# Recognition of a fungal lipid transfer protein by a nanobody

The target is a phosphatidylglycerol/phosphatidylinositol transfer protein from Agaricomycetes: MKSTFSVALLALIGAATSTVLPRSCPESSQFGVLTATPTNLKPGETFSINADFTCAVQQFNIVPKYLDYYIEVLENSNNGHEPPILLARRQFSGAHPLKDHFRIALPRTNYVAGAPYVVQLDVTYPINGTDGKPVFIQGGTEASLNITS

The starting binder is a nanobody (VHH) of 124 residues: QVQLQESGGGLVQPGGSLRLSCAASGFGFSYRAMSWVRQAPEKGLEWVSTISLDGDSAYYKDSVKGRFTVSRDNAKNTLYLQMNSLKPEDAAQYYCARIRRRGQDPRYIIIQLRGQGTQVTVSS

The site is acidic. Target strands present Glu72, Asp122 and Glu142 along with Tyr70, Gln120 and the glycine pair Gly139 and Gly140. Helical segments contribute Glu27, Ser28, Glu75 and Asn76, and a loop supplies Leu74. The nanobody meets this surface mainly through its third complementarity-determining region, CDR3. Numbering is sequential along each chain and follows no antibody scheme.

All structures and binding outcomes here are computed, and none is measured. Each variant is made from the current lead, which at first is the starting binder.

## 1. R100G/Q112H

The predicted effect of R100G/Q112H on binding, judged against the current lead, is a large reduction. In the lead's CDR3, Arg100 forms a salt bridge with target Glu72 and a hydrogen bond to the Val73 backbone. Binder Gln112 hydrogen-bonds to target Gln120 and Glu142 and rests on Gly140. The variant has no reliable pose. Glycine removes a side chain and histidine alters hydrogen-bond geometry, so either could be responsible.

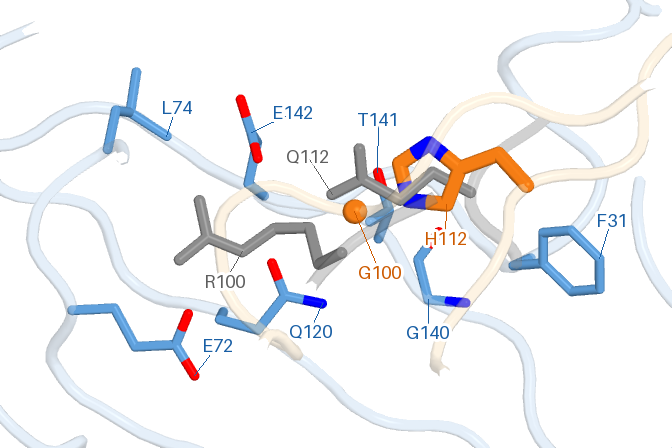
R100G/Q112H laid onto the lead's pose near target Glu72, Gln120 and Glu142, with old side chains gray, new ones orange and target residues blue. The close-ups each come from a single predicted structure, whose polar contacts are dashed; the discussion ignores those that don't recur across predictions.

## 2. R102Q/Y108L

The modelled interaction of the R102Q/Y108L variant loses strength against the current lead. In the lead's CDR3, Arg102 forms salt bridges with target Glu72 and Asp122, whereas Tyr108 only grazes target Gln138. The variant cannot be placed with confidence. Neutral glutamine cannot balance the carboxylates, which makes it the likelier cause.

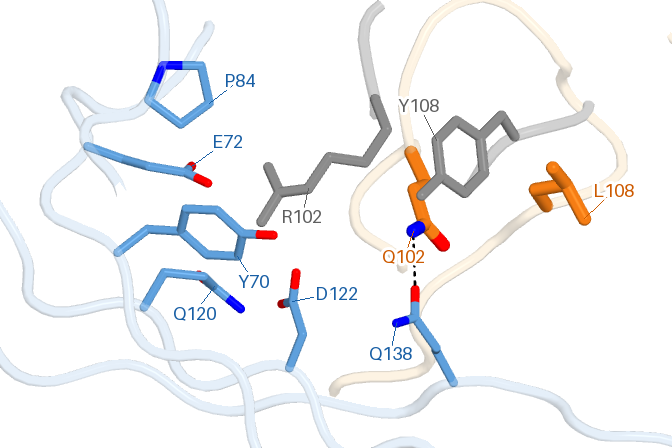
R102Q/Y108L with target Glu72, Asp122 and Gln138.

## 3. R32K/R100Y

If the binder takes on R32K/R100Y, its engagement with the target is expected to be severely impaired. The replaced arginines, in CDR1 and CDR3, pair with target Glu142 and Glu72, respectively. Lysine keeps the charge with less reach, and tyrosine substitutes a bulky neutral ring. No dependable pose emerges to show which change matters more.

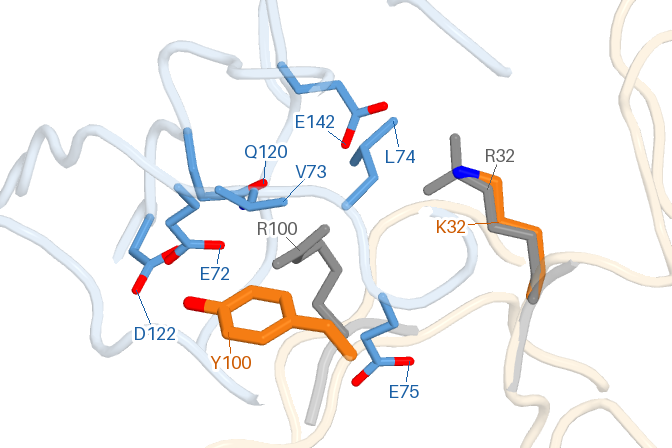
R32K/R100Y laid onto the lead's pose near target Glu72, Val73 and Glu142.

## 4. L53G/R100V

Incorporating L53G/R100V is predicted to boost affinity greatly. Binder Leu53, in CDR2, has no consistent contact, while Gly53 lightly touches target Glu75. Binder Val100 gives up the arginine's bonds to target Glu72 and Val73 and lies against Gln120. The pose shifts, and framework Leu45 loses contact with target Ile137.

Smaller side chains may let the loops settle into a fit worth more than the lost salt bridge, though neither replacement can be credited alone. Both are carried forward in the new lead.

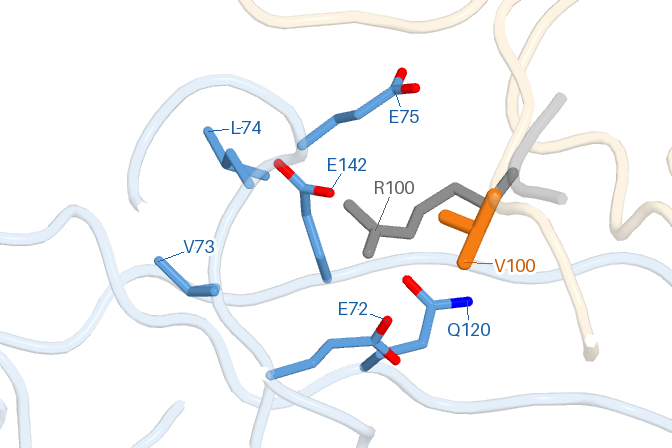
R100V with target Glu72, Val73 and Gln120.

## 5. R102S/Q112Y

Carrying R102S/Q112Y, the binder forms a predicted interaction far weaker than that of the current lead. The lead's Arg102 now lies against target Tyr70 while bridging Glu72 and Asp122, and its Gln112 still bonds to target Gln120 and Glu142. The variant finds no convincing pose. Serine is short and uncharged, and tyrosine may be too large for the space over target Gly140.

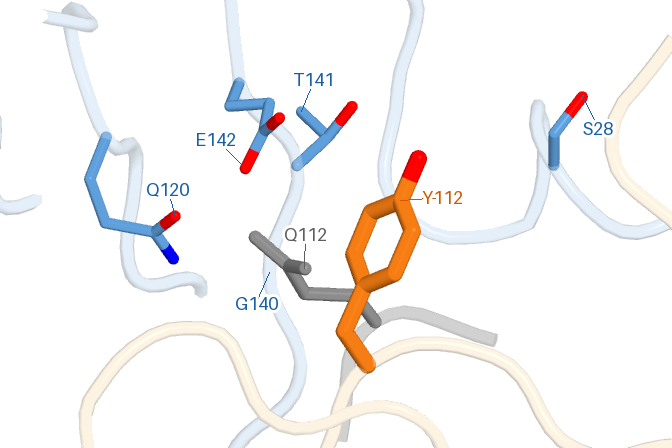
Q112Y laid onto the lead's pose near target Gln120, Gly140 and Glu142.

## 6. A33Y/I110Q

The computed effect of A33Y/I110Q is a large reduction in binding relative to the current lead. Binder Ala33 just reaches target Glu75, and binder Ile110 packs against target Asp122, Gln138 and Gly139. The variant's placement is uncertain. Tyrosine may crowd the binder's loops, while flexible, polar glutamine may cover the target strands less well than isoleucine.

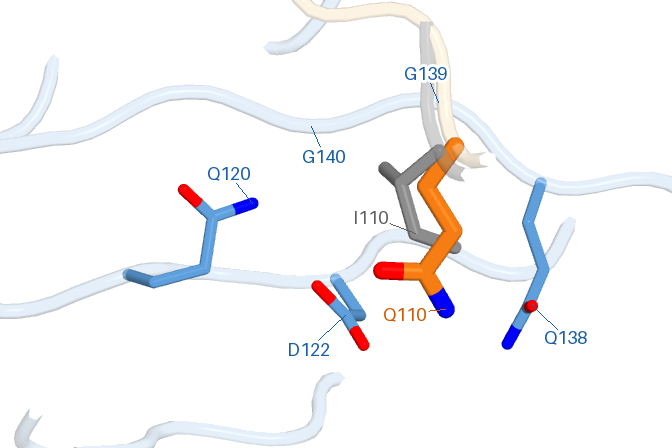
I110Q laid onto the lead's pose near target Asp122, Gln138 and Gly139.

## 7. R102K/I110V

The modelled interaction of the R102K/I110V variant loses strength against the current lead. Binder Lys102 keeps the salt bridges to target Glu72 and Asp122 but loses the packing against Tyr70. Binder Val110 touches the same residues as isoleucine, and the pose shifts. Arginine's flat guanidinium group may suit the aromatic neighbour better than lysine's amine, although the smaller valine could also contribute.

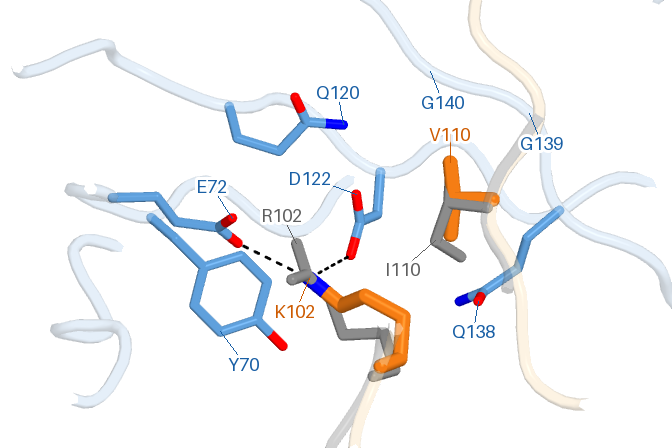
R102K/I110V with target Tyr70, Glu72, Asp122 and Gln138.

## 8. V100N/R101Y

If the binder takes on V100N/R101Y, its engagement is expected to be greatly impaired. The lead's Val100 rests against target Gln120, and its Arg101 forms a salt bridge with target Glu75. The variant yields no trustworthy pose. It makes a nonpolar contact residue polar and removes a positive charge facing an acidic surface, and either change could be costly.

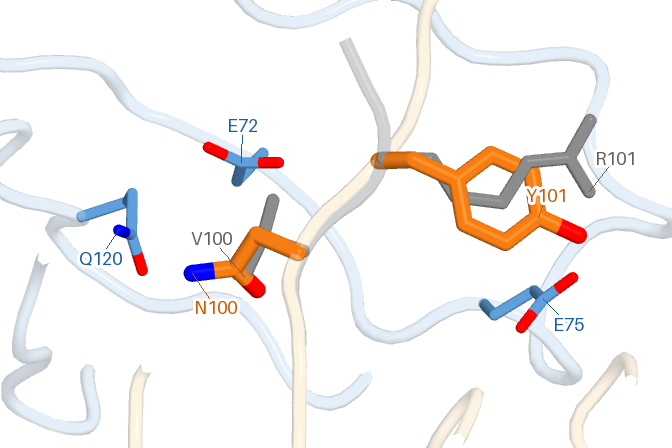
V100N/R101Y laid onto the lead's pose near target Glu72, Glu75 and Gln120.

## 9. R32Y/R102Y

Incorporating R32Y/R102Y is predicted to reduce affinity sharply. Binder Arg32 lies against target Leu74 and pairs with Glu142, while binder Arg102 engages target Tyr70, Glu72 and Asp122. Tyrosines can pack and donate hydrogen bonds but cannot form these salt bridges. The variant has no reliable pose, and this pairing alone does not show which position accounts for the loss.

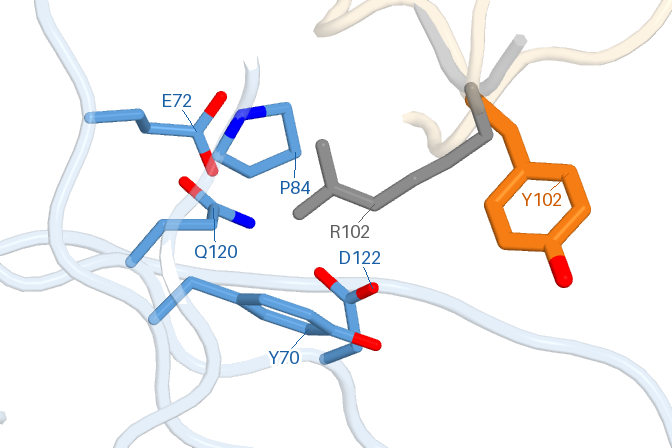
R102Y laid onto the lead's pose near target Tyr70, Glu72 and Asp122.

## 10. D54M/R102K

Carrying D54M/R102K, the binder forms a computed interaction weaker than that of the current lead. In CDR2, Asp54 brushes target Asn76, whereas Met54 has no consistent partner. Binder Lys102 again holds target Glu72 and Asp122 without packing against Tyr70. The recurrence suggests that charge supplies only part of arginine's contribution, though methionine may share the blame.

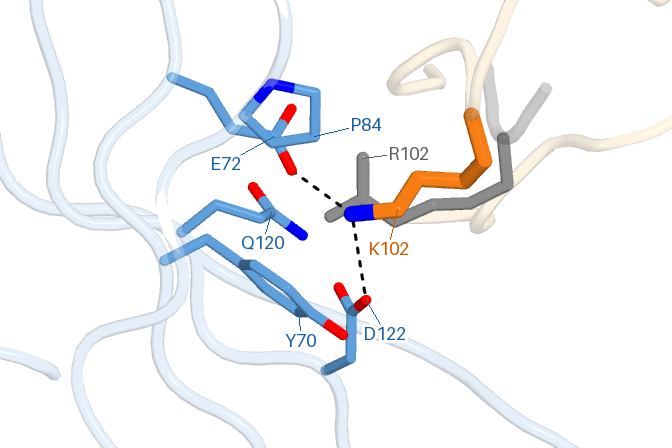
R102K with target Tyr70, Glu72 and Asp122.

## 11. D54S/R102H

The predicted effect of D54S/R102H, judged against the current lead, is a large reduction in binding. Binder Asp54 has only a marginal contact with target Asn76, so suspicion falls on the loss of binder Arg102. Histidine is shorter and mostly neutral, and probably cannot bridge target Glu72 and Asp122. The variant cannot be positioned with confidence.

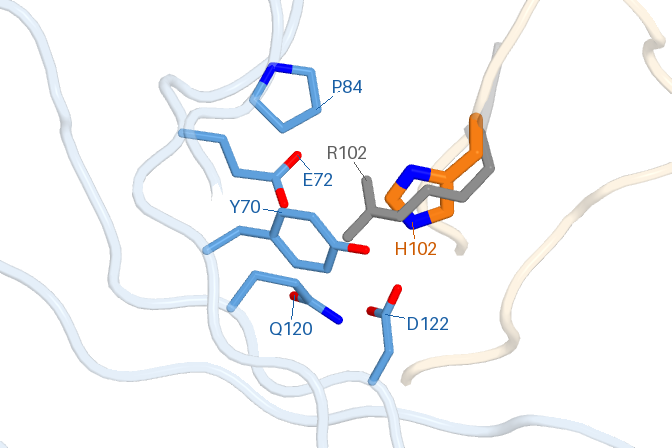
R102H laid onto the lead's pose near target Tyr70, Glu72 and Asp122.

## 12. Y31H/I111S

The modelled interaction of the Y31H/I111S variant loses a great deal of strength against the current lead. Binder Tyr31 packs against target Leu74, and binder Ile111 shares a backbone-to-backbone hydrogen bond with target Gly140. No dependable pose results. Histidine offers the leucine less nonpolar surface. Serine could in principle keep the backbone bond, so any harm it does may come through loop conformation.

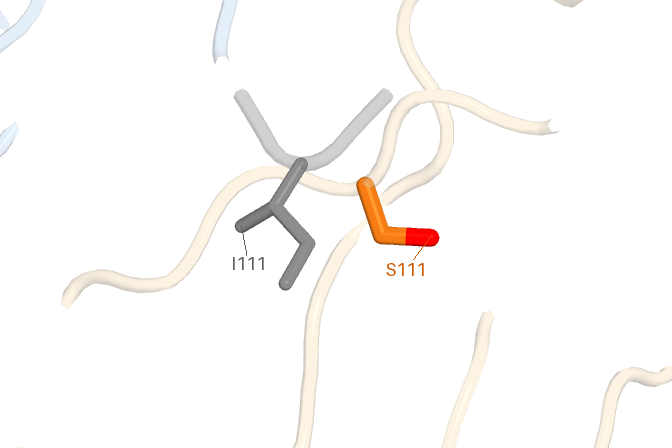
I111S laid onto the lead's pose, with no target residue close enough to be drawn.

## 13. R32Y/S52N

If the binder takes on R32Y/S52N, its engagement is expected to be enhanced. Binder Tyr32 keeps the contact with target Leu74 and exchanges the Glu142 salt bridge for a hydrogen bond and packing against that glutamate. Binder Asn52 grazes target Glu75, where serine has no steady contact.

Tyrosine plausibly suits this mixed nonpolar and acidic patch, although its effect is not isolated. Its acceptance here also points to R102Y as the main liability in variant 9. Both replacements pass into the new lead.

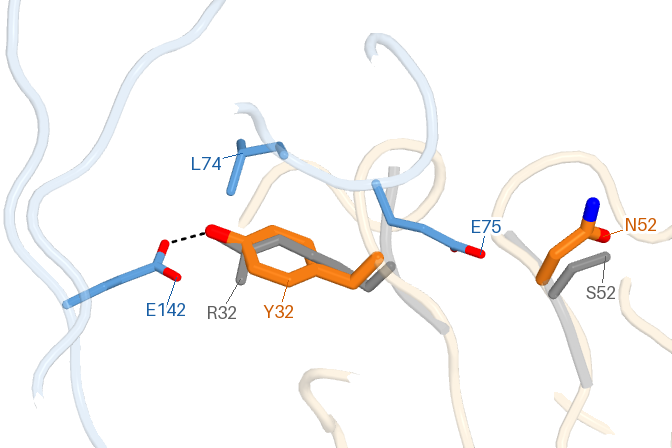
R32Y/S52N with target Leu74, Glu75 and Glu142.

## 14. D54Y/I110D

Incorporating D54Y/I110D is predicted to reduce affinity greatly. The lead's Asp54 only skims target Asn76, but its Ile110 covers target Asp122, Gln138 and Gly139. The variant has no convincing pose. Aspartate would replace nonpolar packing with a negative charge beside target Asp122, a likely source of repulsion, though a cost from the tyrosine cannot be excluded.

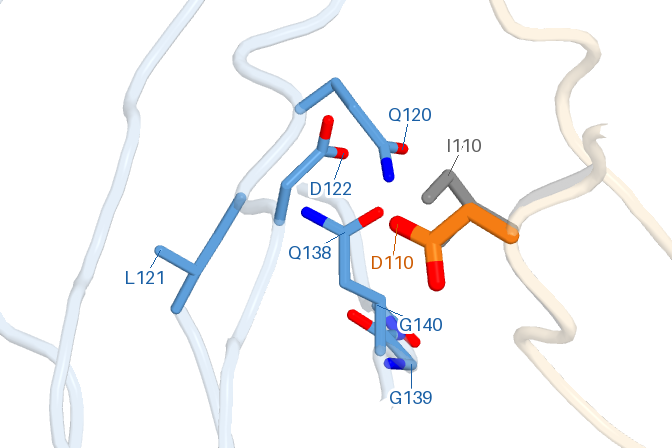
I110D laid onto the lead's pose near target Asp122, Gln138 and Gly139.

## 15. V100R/R102K

Carrying V100R/R102K, the binder forms a predicted interaction far weaker than that of the current lead. The lead's Val100 only lightly touches target Glu72 and Gln120, while its Arg102 engages target Tyr70, Glu72 and Asp122. Unlike the earlier Lys102 variants, this one cannot be placed reliably. That difference suggests that a long side chain at position 100 hinders the fit despite its complementary charge.

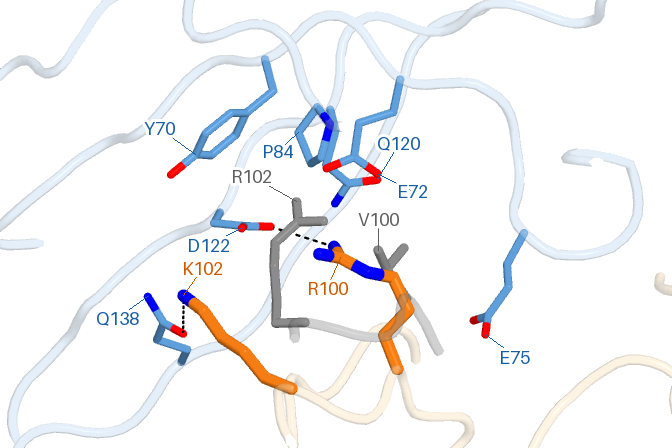
V100R/R102K with target Tyr70, Glu72, Gln120 and Asp122.

## 16. D54N/I110V

The computed effect of D54N/I110V on binding, judged against the current lead, is a large reduction. Binder Asn54 grazes target Asn76 as aspartate does, and binder Val110 retains the packing against target Asp122, Gln138 and Gly139. The binder loses a charge and a methylene group, but the contacts do not explain the result.

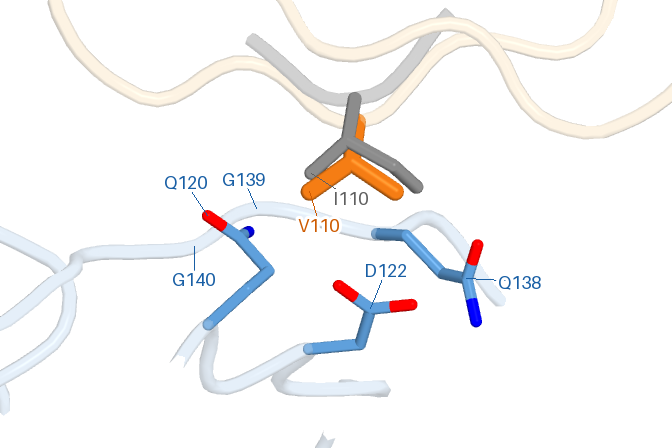
I110V with target Asp122, Gln138 and Gly139.

## The best design and what the target asks of a binder

The best design overall is variant 13, which carries R32Y/S52N/L53G/R100V: QVQLQESGGGLVQPGGSLRLSCAASGFGFSYYAMSWVRQAPEKGLEWVSTINGDGDSAYYKDSVKGRFTVSRDNAKNTLYLQMNSLKPEDAAQYYCARIVRRGQDPRYIIIQLRGQGTQVTVSS

It is predicted to bind far better than the starting nanobody, and its interface is modelled with moderate confidence.

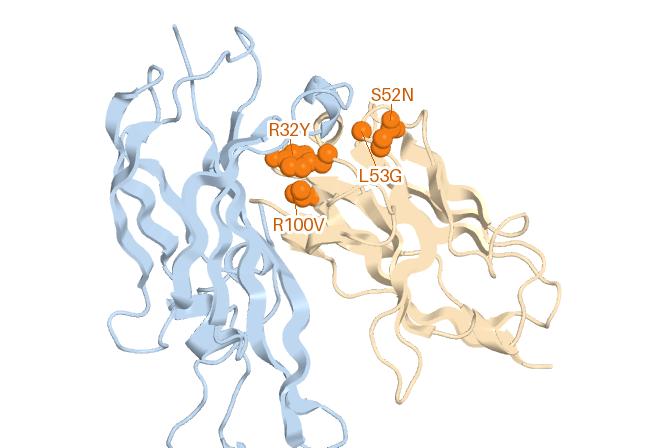
The whole final complex, with the target pale blue, the binder pale orange and side chains that differ from the start as orange spheres.

The predictions favor a CDR3 built around Arg102, which joins target Glu72 and Asp122 and lies against Tyr70. Binder Ile110 covers the neighbouring strands, Ile111 bonds through its backbone to target Gly140, and the amide of binder Gln112 links target Gln120 and Glu142. Position 100 fares best with a compact, nonpolar valine. Binder Leu113 and Val2, both left unvaried, add packing around target Ser28.

In CDR1, the favored design sets Tyr31 and Tyr32 against target Leu74, with Tyr32 also bonding to target Glu142. The backbones of binder Ser30, Tyr31 and Gly53 supply hydrogen bonds to the target's Glu75–Asn76 segment.

Because replacements come in pairs, preferences at single positions remain inferences. Within that limit, the predictions argue against replacing binder Arg102, even with lysine, against shortening Ile110 or making it polar or acidic, and against bulk at position 100. Acidic as the site is, they favor well-placed positive charge and close packing over simply having more arginines.